Fitting a minibinder to a helix and loop of a ribonuclease P protein

The site on the ribonuclease P protein component of a Flavobacteriaceae bacterium posed a problem of mixed chemistry. Leucines lay among charged side chains on a helix, beside a serine-rich loop, so a partner had to cover nonpolar surface while compensating any polar groups it shielded from water.

Target sequence: MPSPLKNKKKIELLFRLGEKKSSEAFECRCLSSSENEGEIRFVVVAPKKNFPRAVDRNKIKRRMREIVRKHSDALGDSNFNWFLFIYLRKEILSSKEMEAELKRVVSSL

Starting minibinder, 67 residues: DILEEFLRKVDIAAKNLKKTGDYEKFYTQIEQLKKNLIKELRKQGMSPDEISRYTQKFNNYVIKVLD

Folding the sequences together gives this model.
């Protein structure tokens, strides 16, 4: 089961060194780590620049977490186990559209 | 070997980080080291798959030294 990546130093490393994959709505930065026997870790980002209100960012992040957990098998089939997902759109997509776009990024891994 | 040379430079950056606490400088140094490693591997004619394997080892080492 994927669990959150919370260590700020490791999140920054993911931003700086992560391999980049994108769709229209999402950017993914991904790394392979042997830490904790390759356990899947993830972090989701709704940029404050695009969504100044915390309620909007929290709504986007909650939906992203739900989608990531739902598709954990596809993440496990990739060559990576650390994932950073960044929401790129300036409007809040429907849950169905958001899921379709996130699946496209995951499939490209 | 070439990877070992770059990992030694990561160790130097990590020692400087312990001394100064300057994480921004550390991350900047690591980014540059990774770019230079990739450049050198390409000069040696390595395939994309071989380069990927080397950079994964590099990434894992950097993660380890940050613990």
């Amino acid at each position: 089961m994927p669990s959150p990546l919370k260590n700020k130093k490791k999140i920054e490393l993911l931003f700086r060194l992560g391999e980049k994959k994108s769709s229209e709505a999402f950017e993914c930065r991904c790394l392979s780590s042997s830490e904790n026997e390759g356990e899947i870790r993830f972090v989701v980002v709704a940029p404050k620049k695009n969504f100044p209100r915390a309620v909007d960012r929290n709504k986007i992040k909650r939906r992203m977490r739900e989608i990531v957990r739902k598709h954990s098998d596809a993440l496990g089939d990739s060559n990576f186990n650390w994932f950073l997902f960044i929401y790129l759109r300036k409007e809040i997509l429907s849950s169905k559209e958001m899921e379709a776009e996130l699946k496209r990024v995951v499939s490209s891994l | 070997d070439i990877l070992e040379e770059f990992l030694r430079k990561v160790d130097i950056a990590a020692k400087n980080l312990k001394k100064t606490g300057d994480y921004e400088k550390f991350y900047t140094q690591i980014e540059q080291l990774k770019k230079n490693l990739i450049k050198e591997l390409r000069k040696q004619g390595m395939s994309p798959d071989e380069i990927s394997r080397y950079t994964q080892k590099f990434n894992n080492y950097v993660i380890k030294v940050l613990d």

None of these binders was made or assayed, and all structures and outcomes were computed. Each mutant was built from and compared with the baseline, the best design up to that point.

Carrying K64R, the binder was predicted to bind like the baseline. Neither lysine nor arginine at this position in its third helix touched the target steadily. The hydrogen bonds from binder Asn60 to the target loop rearranged, and the mutation was not kept.

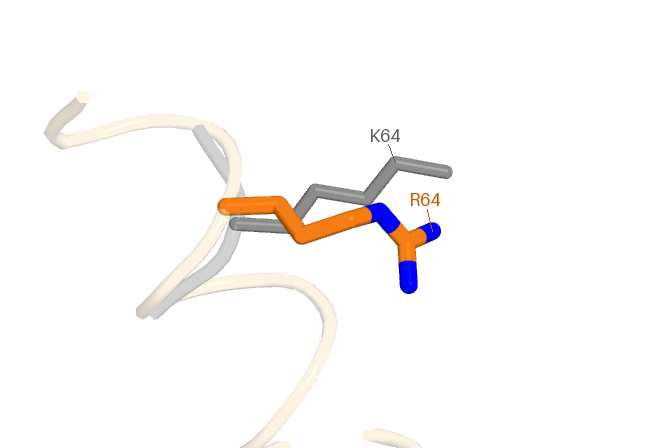
K64R is shown with the old side chain gray and the new one orange; target residues, blue in other close-ups, are too distant to appear. Here and below, any dashes link polar atoms that lie close in one sampled model; the text counts only contacts that most of the models share.

In the V62A mutant, the modelled interaction was greatly strengthened. Binder Val62 had rested against target Leu13, whereas alanine only grazed Leu13 and Leu17. Meanwhile binder Asn60 gained a hydrogen bond to target Ser34, and binder Ile63 came against target Lys10 and Glu35. The smaller side chain probably let its neighbours settle more favorably. This mutant became the baseline.

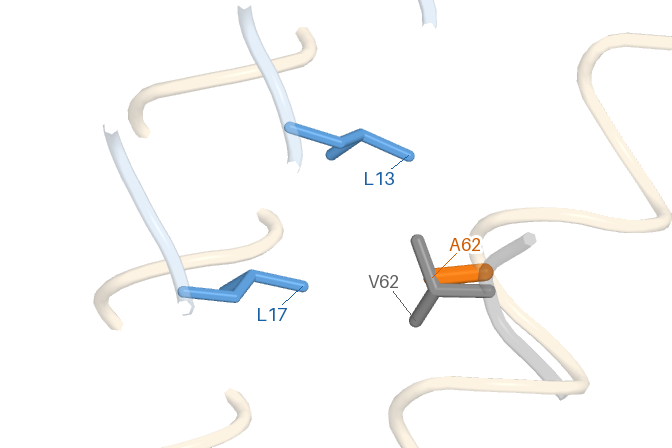
V62A is shown with target Leu13 and Leu17.

Together, Y27F, T28D and K34Q improved predicted binding. In the binder's second helix, Phe27 lost the tyrosine's hydrogen bond to the target Lys9 backbone, but lay against Lys9, Glu12, Leu13 and Arg16 and hydrogen-bonded to Arg16 through its own backbone. Asp28 formed a salt bridge with that arginine, which threonine had scarcely reached. Gln34, like the lysine before it, touched target Leu17 and hydrogen-bonded to its backbone. All three mutations were carried forward, though none could be credited alone.

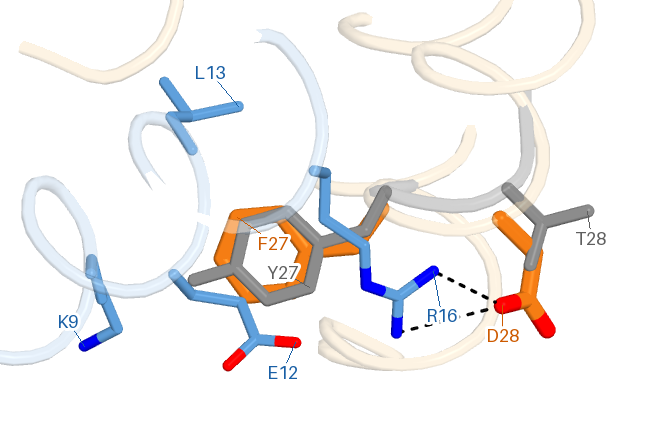
Y27F and T28D are shown with target Lys9, Glu12, Leu13 and Arg16.

When the binder carried I30V, Q56T and A62L, its expected affinity fell. Val30 largely lost the isoleucine's contact with target Leu17, and Thr56 lost the glutamine's hydrogen bond to target Ser32. Leu62 restored bulk against target Leu13, where trimming had helped. Either shortened reach or renewed crowding could have been responsible, and the baseline stood.

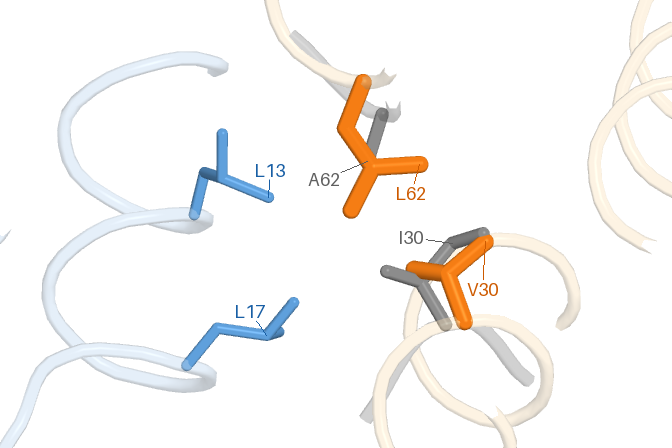
A62L and I30V are shown with target Leu13 and Leu17.

Following N60Q, computed affinity decreased relative to the baseline. Binder Asn60 had rested on target Ser33 and hydrogen-bonded to the Ser32 backbone and to both backbone and side chain of Ser34. Glutamine bonded only to Ser32. An extra methylene apparently put the same amide out of register with the loop, so asparagine stayed.

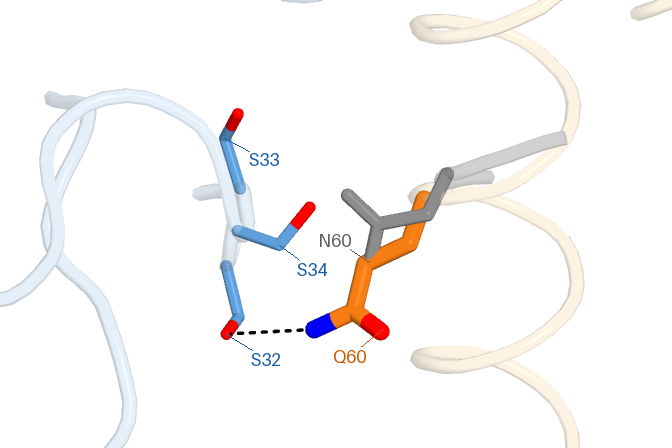
N60Q is shown with target Ser32, Ser33 and Ser34.

For the L66S mutant, predicted binding was essentially unchanged. Binder Leu66 had leaned on target Lys9 and Leu13, which serine only brushed. This packing near the binder's C terminus seemed to contribute little, but with no gain from the mutation, leucine was retained.

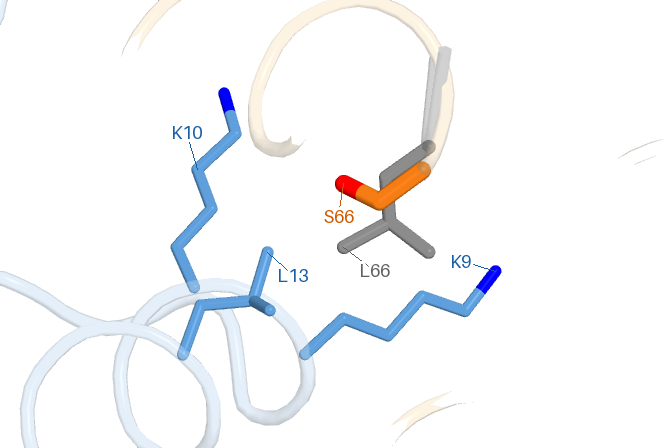
L66S is shown with target Lys9, Lys10 and Leu13.

Carrying S52D, the binder was expected to bind about as well as the baseline. Its Ser52 had hardly met target Glu19, and aspartate placed a like charge nearby. Water may have screened the repulsion at this peripheral position. The mutation was set aside.

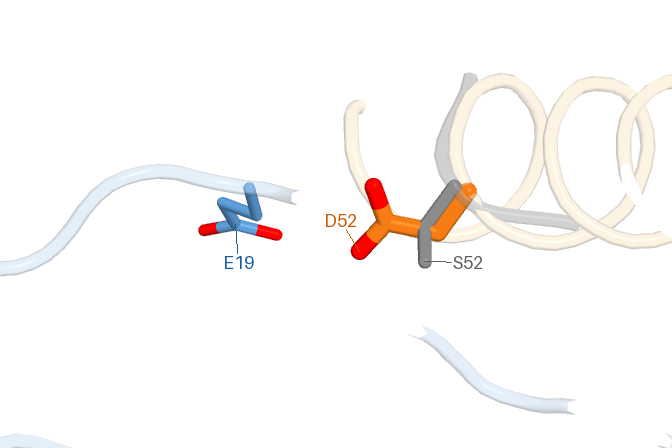
S52D is shown with target Glu19.

In the F27L mutant, the modelled interaction was greatly weakened. Leucine still touched target Glu12, Leu13 and Arg16, but lost the contact with Lys9 and the backbone hydrogen bond to Arg16. Binder Tyr23 gained contacts, while Asn60 lost part of its hold on the target loop. The broad, flat ring probably seated the binder in a way that a branched chain could not, and Phe27 remained.

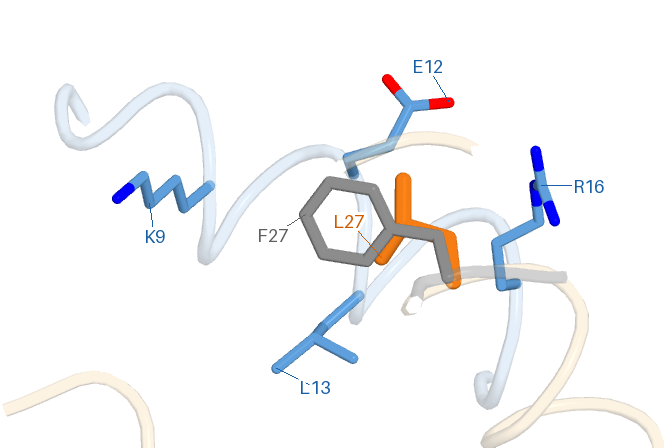
F27L is shown with target Lys9, Glu12, Leu13 and Arg16.

E31V sharply weakened predicted binding. Binder Glu31 had both lain against target Arg16 and formed a salt bridge with it, and valine kept only the packing. New contacts elsewhere with target Leu13 and Lys10 did not compensate, which suggested that the charge pair mattered. Glutamate was kept.

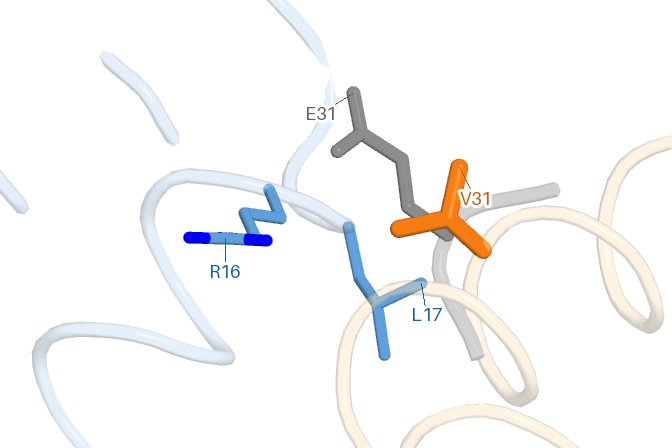
E31V is shown with target Arg16 and Leu17.

When the binder carried E31W, its expected affinity fell. Tryptophan likewise touched target Arg16 without a salt bridge, and was not adopted. An indole can associate favorably with a guanidinium group, which might have made this loss milder than with valine, but the contacts did not explain the difference.

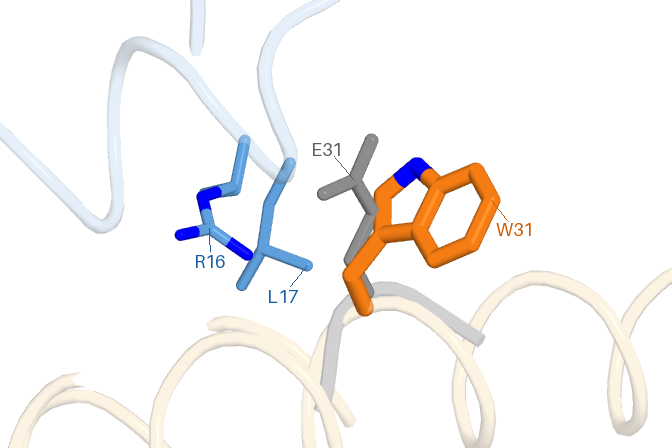
E31W is shown with target Arg16 and Leu17.

Following D28Y, Q56D and F58E, computed affinity decreased steeply, and the binder could not be placed reliably on the target. The mutations removed the aspartate paired with target Arg16, replaced the glutamine bonded to target Ser32, and put a charge where phenylalanine had skirted target Leu17. That charge may have disturbed the binder's own core, but the cause was unresolved. None was kept.

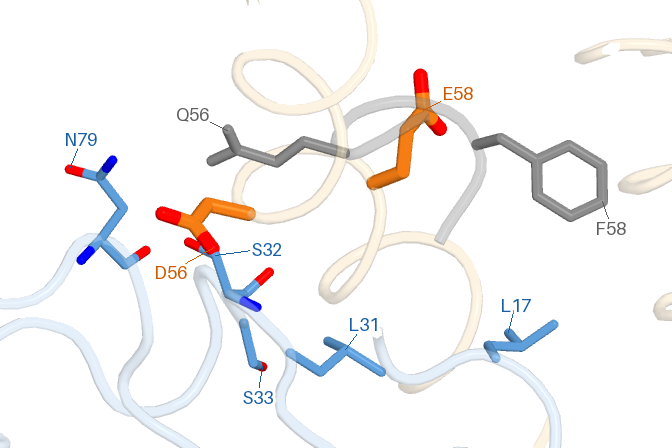
F58E and Q56D, laid onto the baseline pose, are shown with target Leu17, Leu31, Ser32, Ser33 and Asn79.

For the N60W mutant, predicted binding was far worse. Tryptophan spread over target Ser33, Ser34 and Trp82 and kept a hydrogen bond to Ser34, but lost asparagine's bonds to the loop backbone. Added surface appeared to be a poor substitute for that polar fit, and the baseline stood.

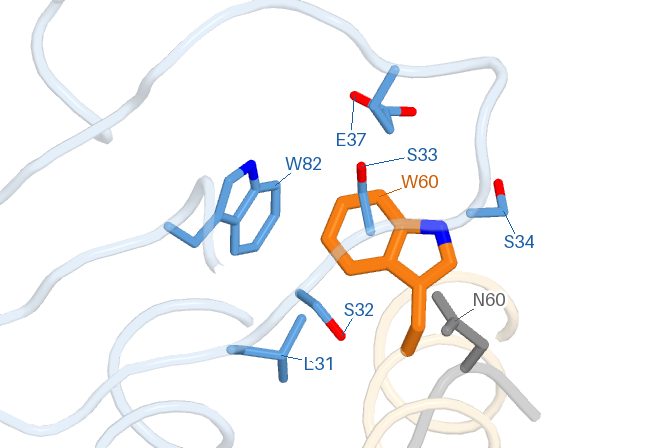
N60W is shown with target Leu31, Ser32, Ser33, Ser34, Glu37 and Trp82.

Carrying D28E, the binder was predicted to bind like the baseline. The longer glutamate only skimmed target Arg16, giving up aspartate's salt bridge. That bridge therefore seemed dispensable, at least while a negative charge remained nearby. Aspartate was left in place.

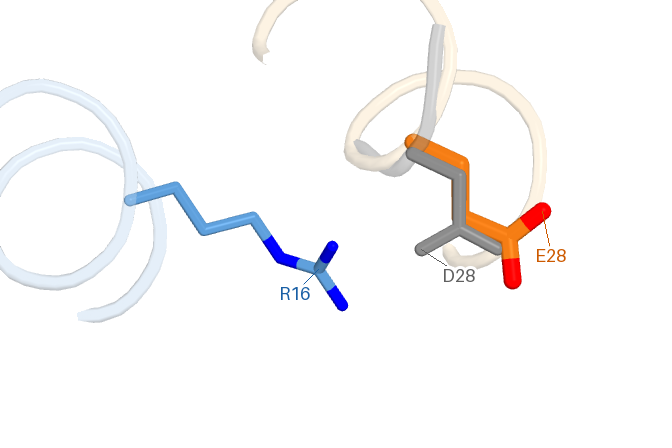
D28E is shown with target Arg16.

In the Q34N mutant, the modelled interaction was weakened. Asparagine still touched target Leu17 but no longer hydrogen-bonded to its backbone, presumably because the shorter side chain could not reach. Binder Gln34 was retained.

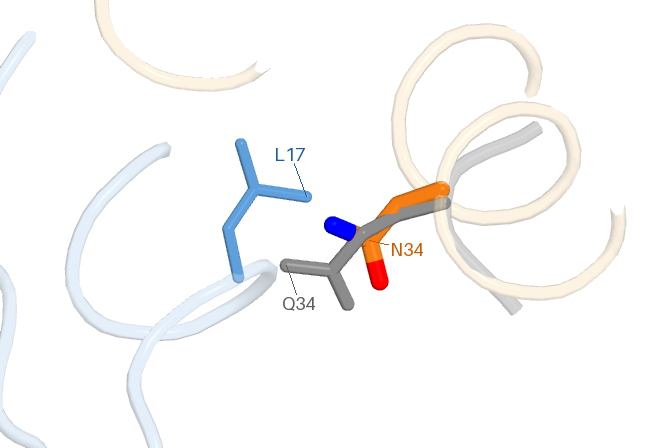
Q34N is shown with target Leu17.

Together, I30W, F58Y and D67W greatly weakened predicted binding and left no dependable model of the complex. In the baseline, binder Ile30 had rested on target Leu17, with Phe58 at its fringe, and binder Asp67 had paired with target Lys10 despite the nearby Glu35. Added bulk or the loss of that charge could have been responsible. The set was discarded.

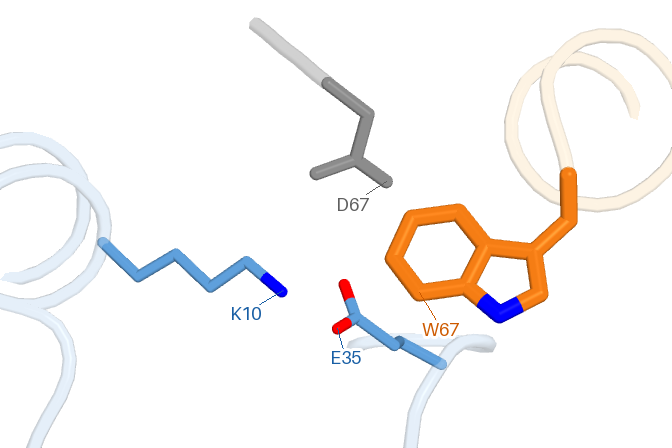
D67W, laid onto the baseline pose, is shown with target Lys10 and Glu35.

When the binder carried Y23I, E24L and F27I, its expected affinity fell sharply. Ile23 preserved contact with target Lys9. Leu24 removed a like charge near target Glu12, but also a salt bridge to Arg16. Ile27 lost the same contacts as leucine had, and binder Asn60 again lost its bond to the target Ser32 backbone. The resemblance to F27L implicated the missing ring without isolating it, and the baseline stood.

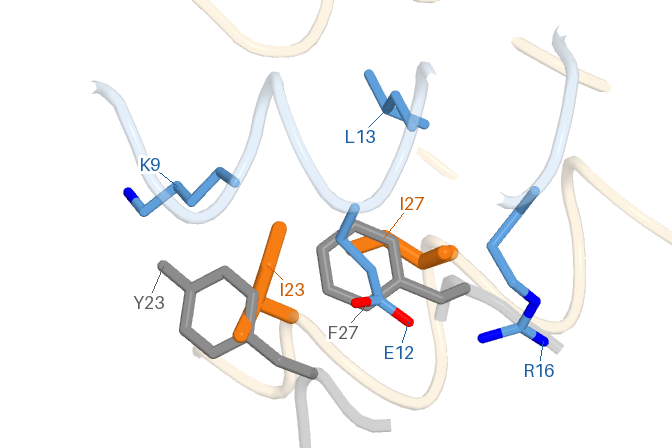
F27I and Y23I are shown with target Lys9, Glu12, Leu13 and Arg16.

Following N60M, computed affinity decreased greatly. Methionine lay against target Ser32 and made none of asparagine's hydrogen bonds to the loop. As with glutamine and tryptophan, losing the bonds to the backbone was the likely cost, and the mutation was dropped.

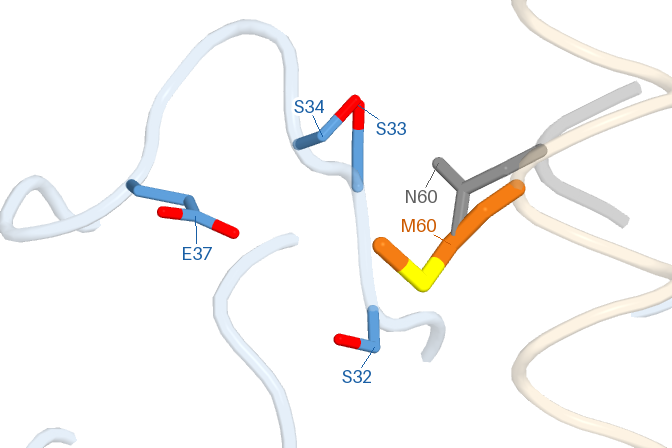
N60M is shown with target Ser32, Ser33, Ser34 and Glu37.

The best design thus carried V62A, Y27F, T28D and K34Q. It was predicted to bind far better than the starting minibinder, and its interface was modelled with confidence.

Final sequence: DILEEFLRKVDIAAKNLKKTGDYEKFFDQIEQLQKNLIKELRKQGMSPDEISRYTQKFNNYAIKVLD

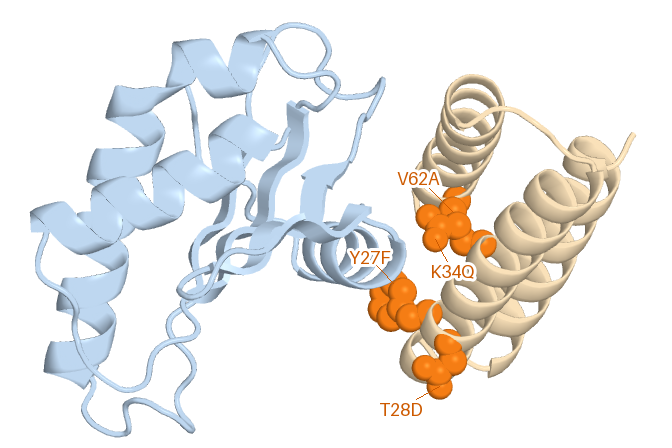
The final complex is shown with the target pale blue, the binder pale orange and the side chains that differ from the start as orange spheres.

Against the target helix, the predictions favored an aromatic ring at binder position 27, spanning target Lys9, Glu12, Leu13 and Arg16, and a glutamate at position 31 to pair with that arginine. For the target's exposed backbone they favored amides of matched length: glutamine at binder position 34 for Leu17, and asparagine at position 60 for the serine loop. They also favored a small side chain, alanine, at position 62 opposite the target leucines.

Binder Glu24, Ile30, Gln56 and Asp67 made supporting contacts but were never changed alone, while positions 28, 52, 64 and 66 tolerated the single mutations tried. The predictions argued against an aliphatic replacement at 27, loss of charge at 31, a shorter amide at 34, a longer or less polar side chain at 60, and added bulk at 62.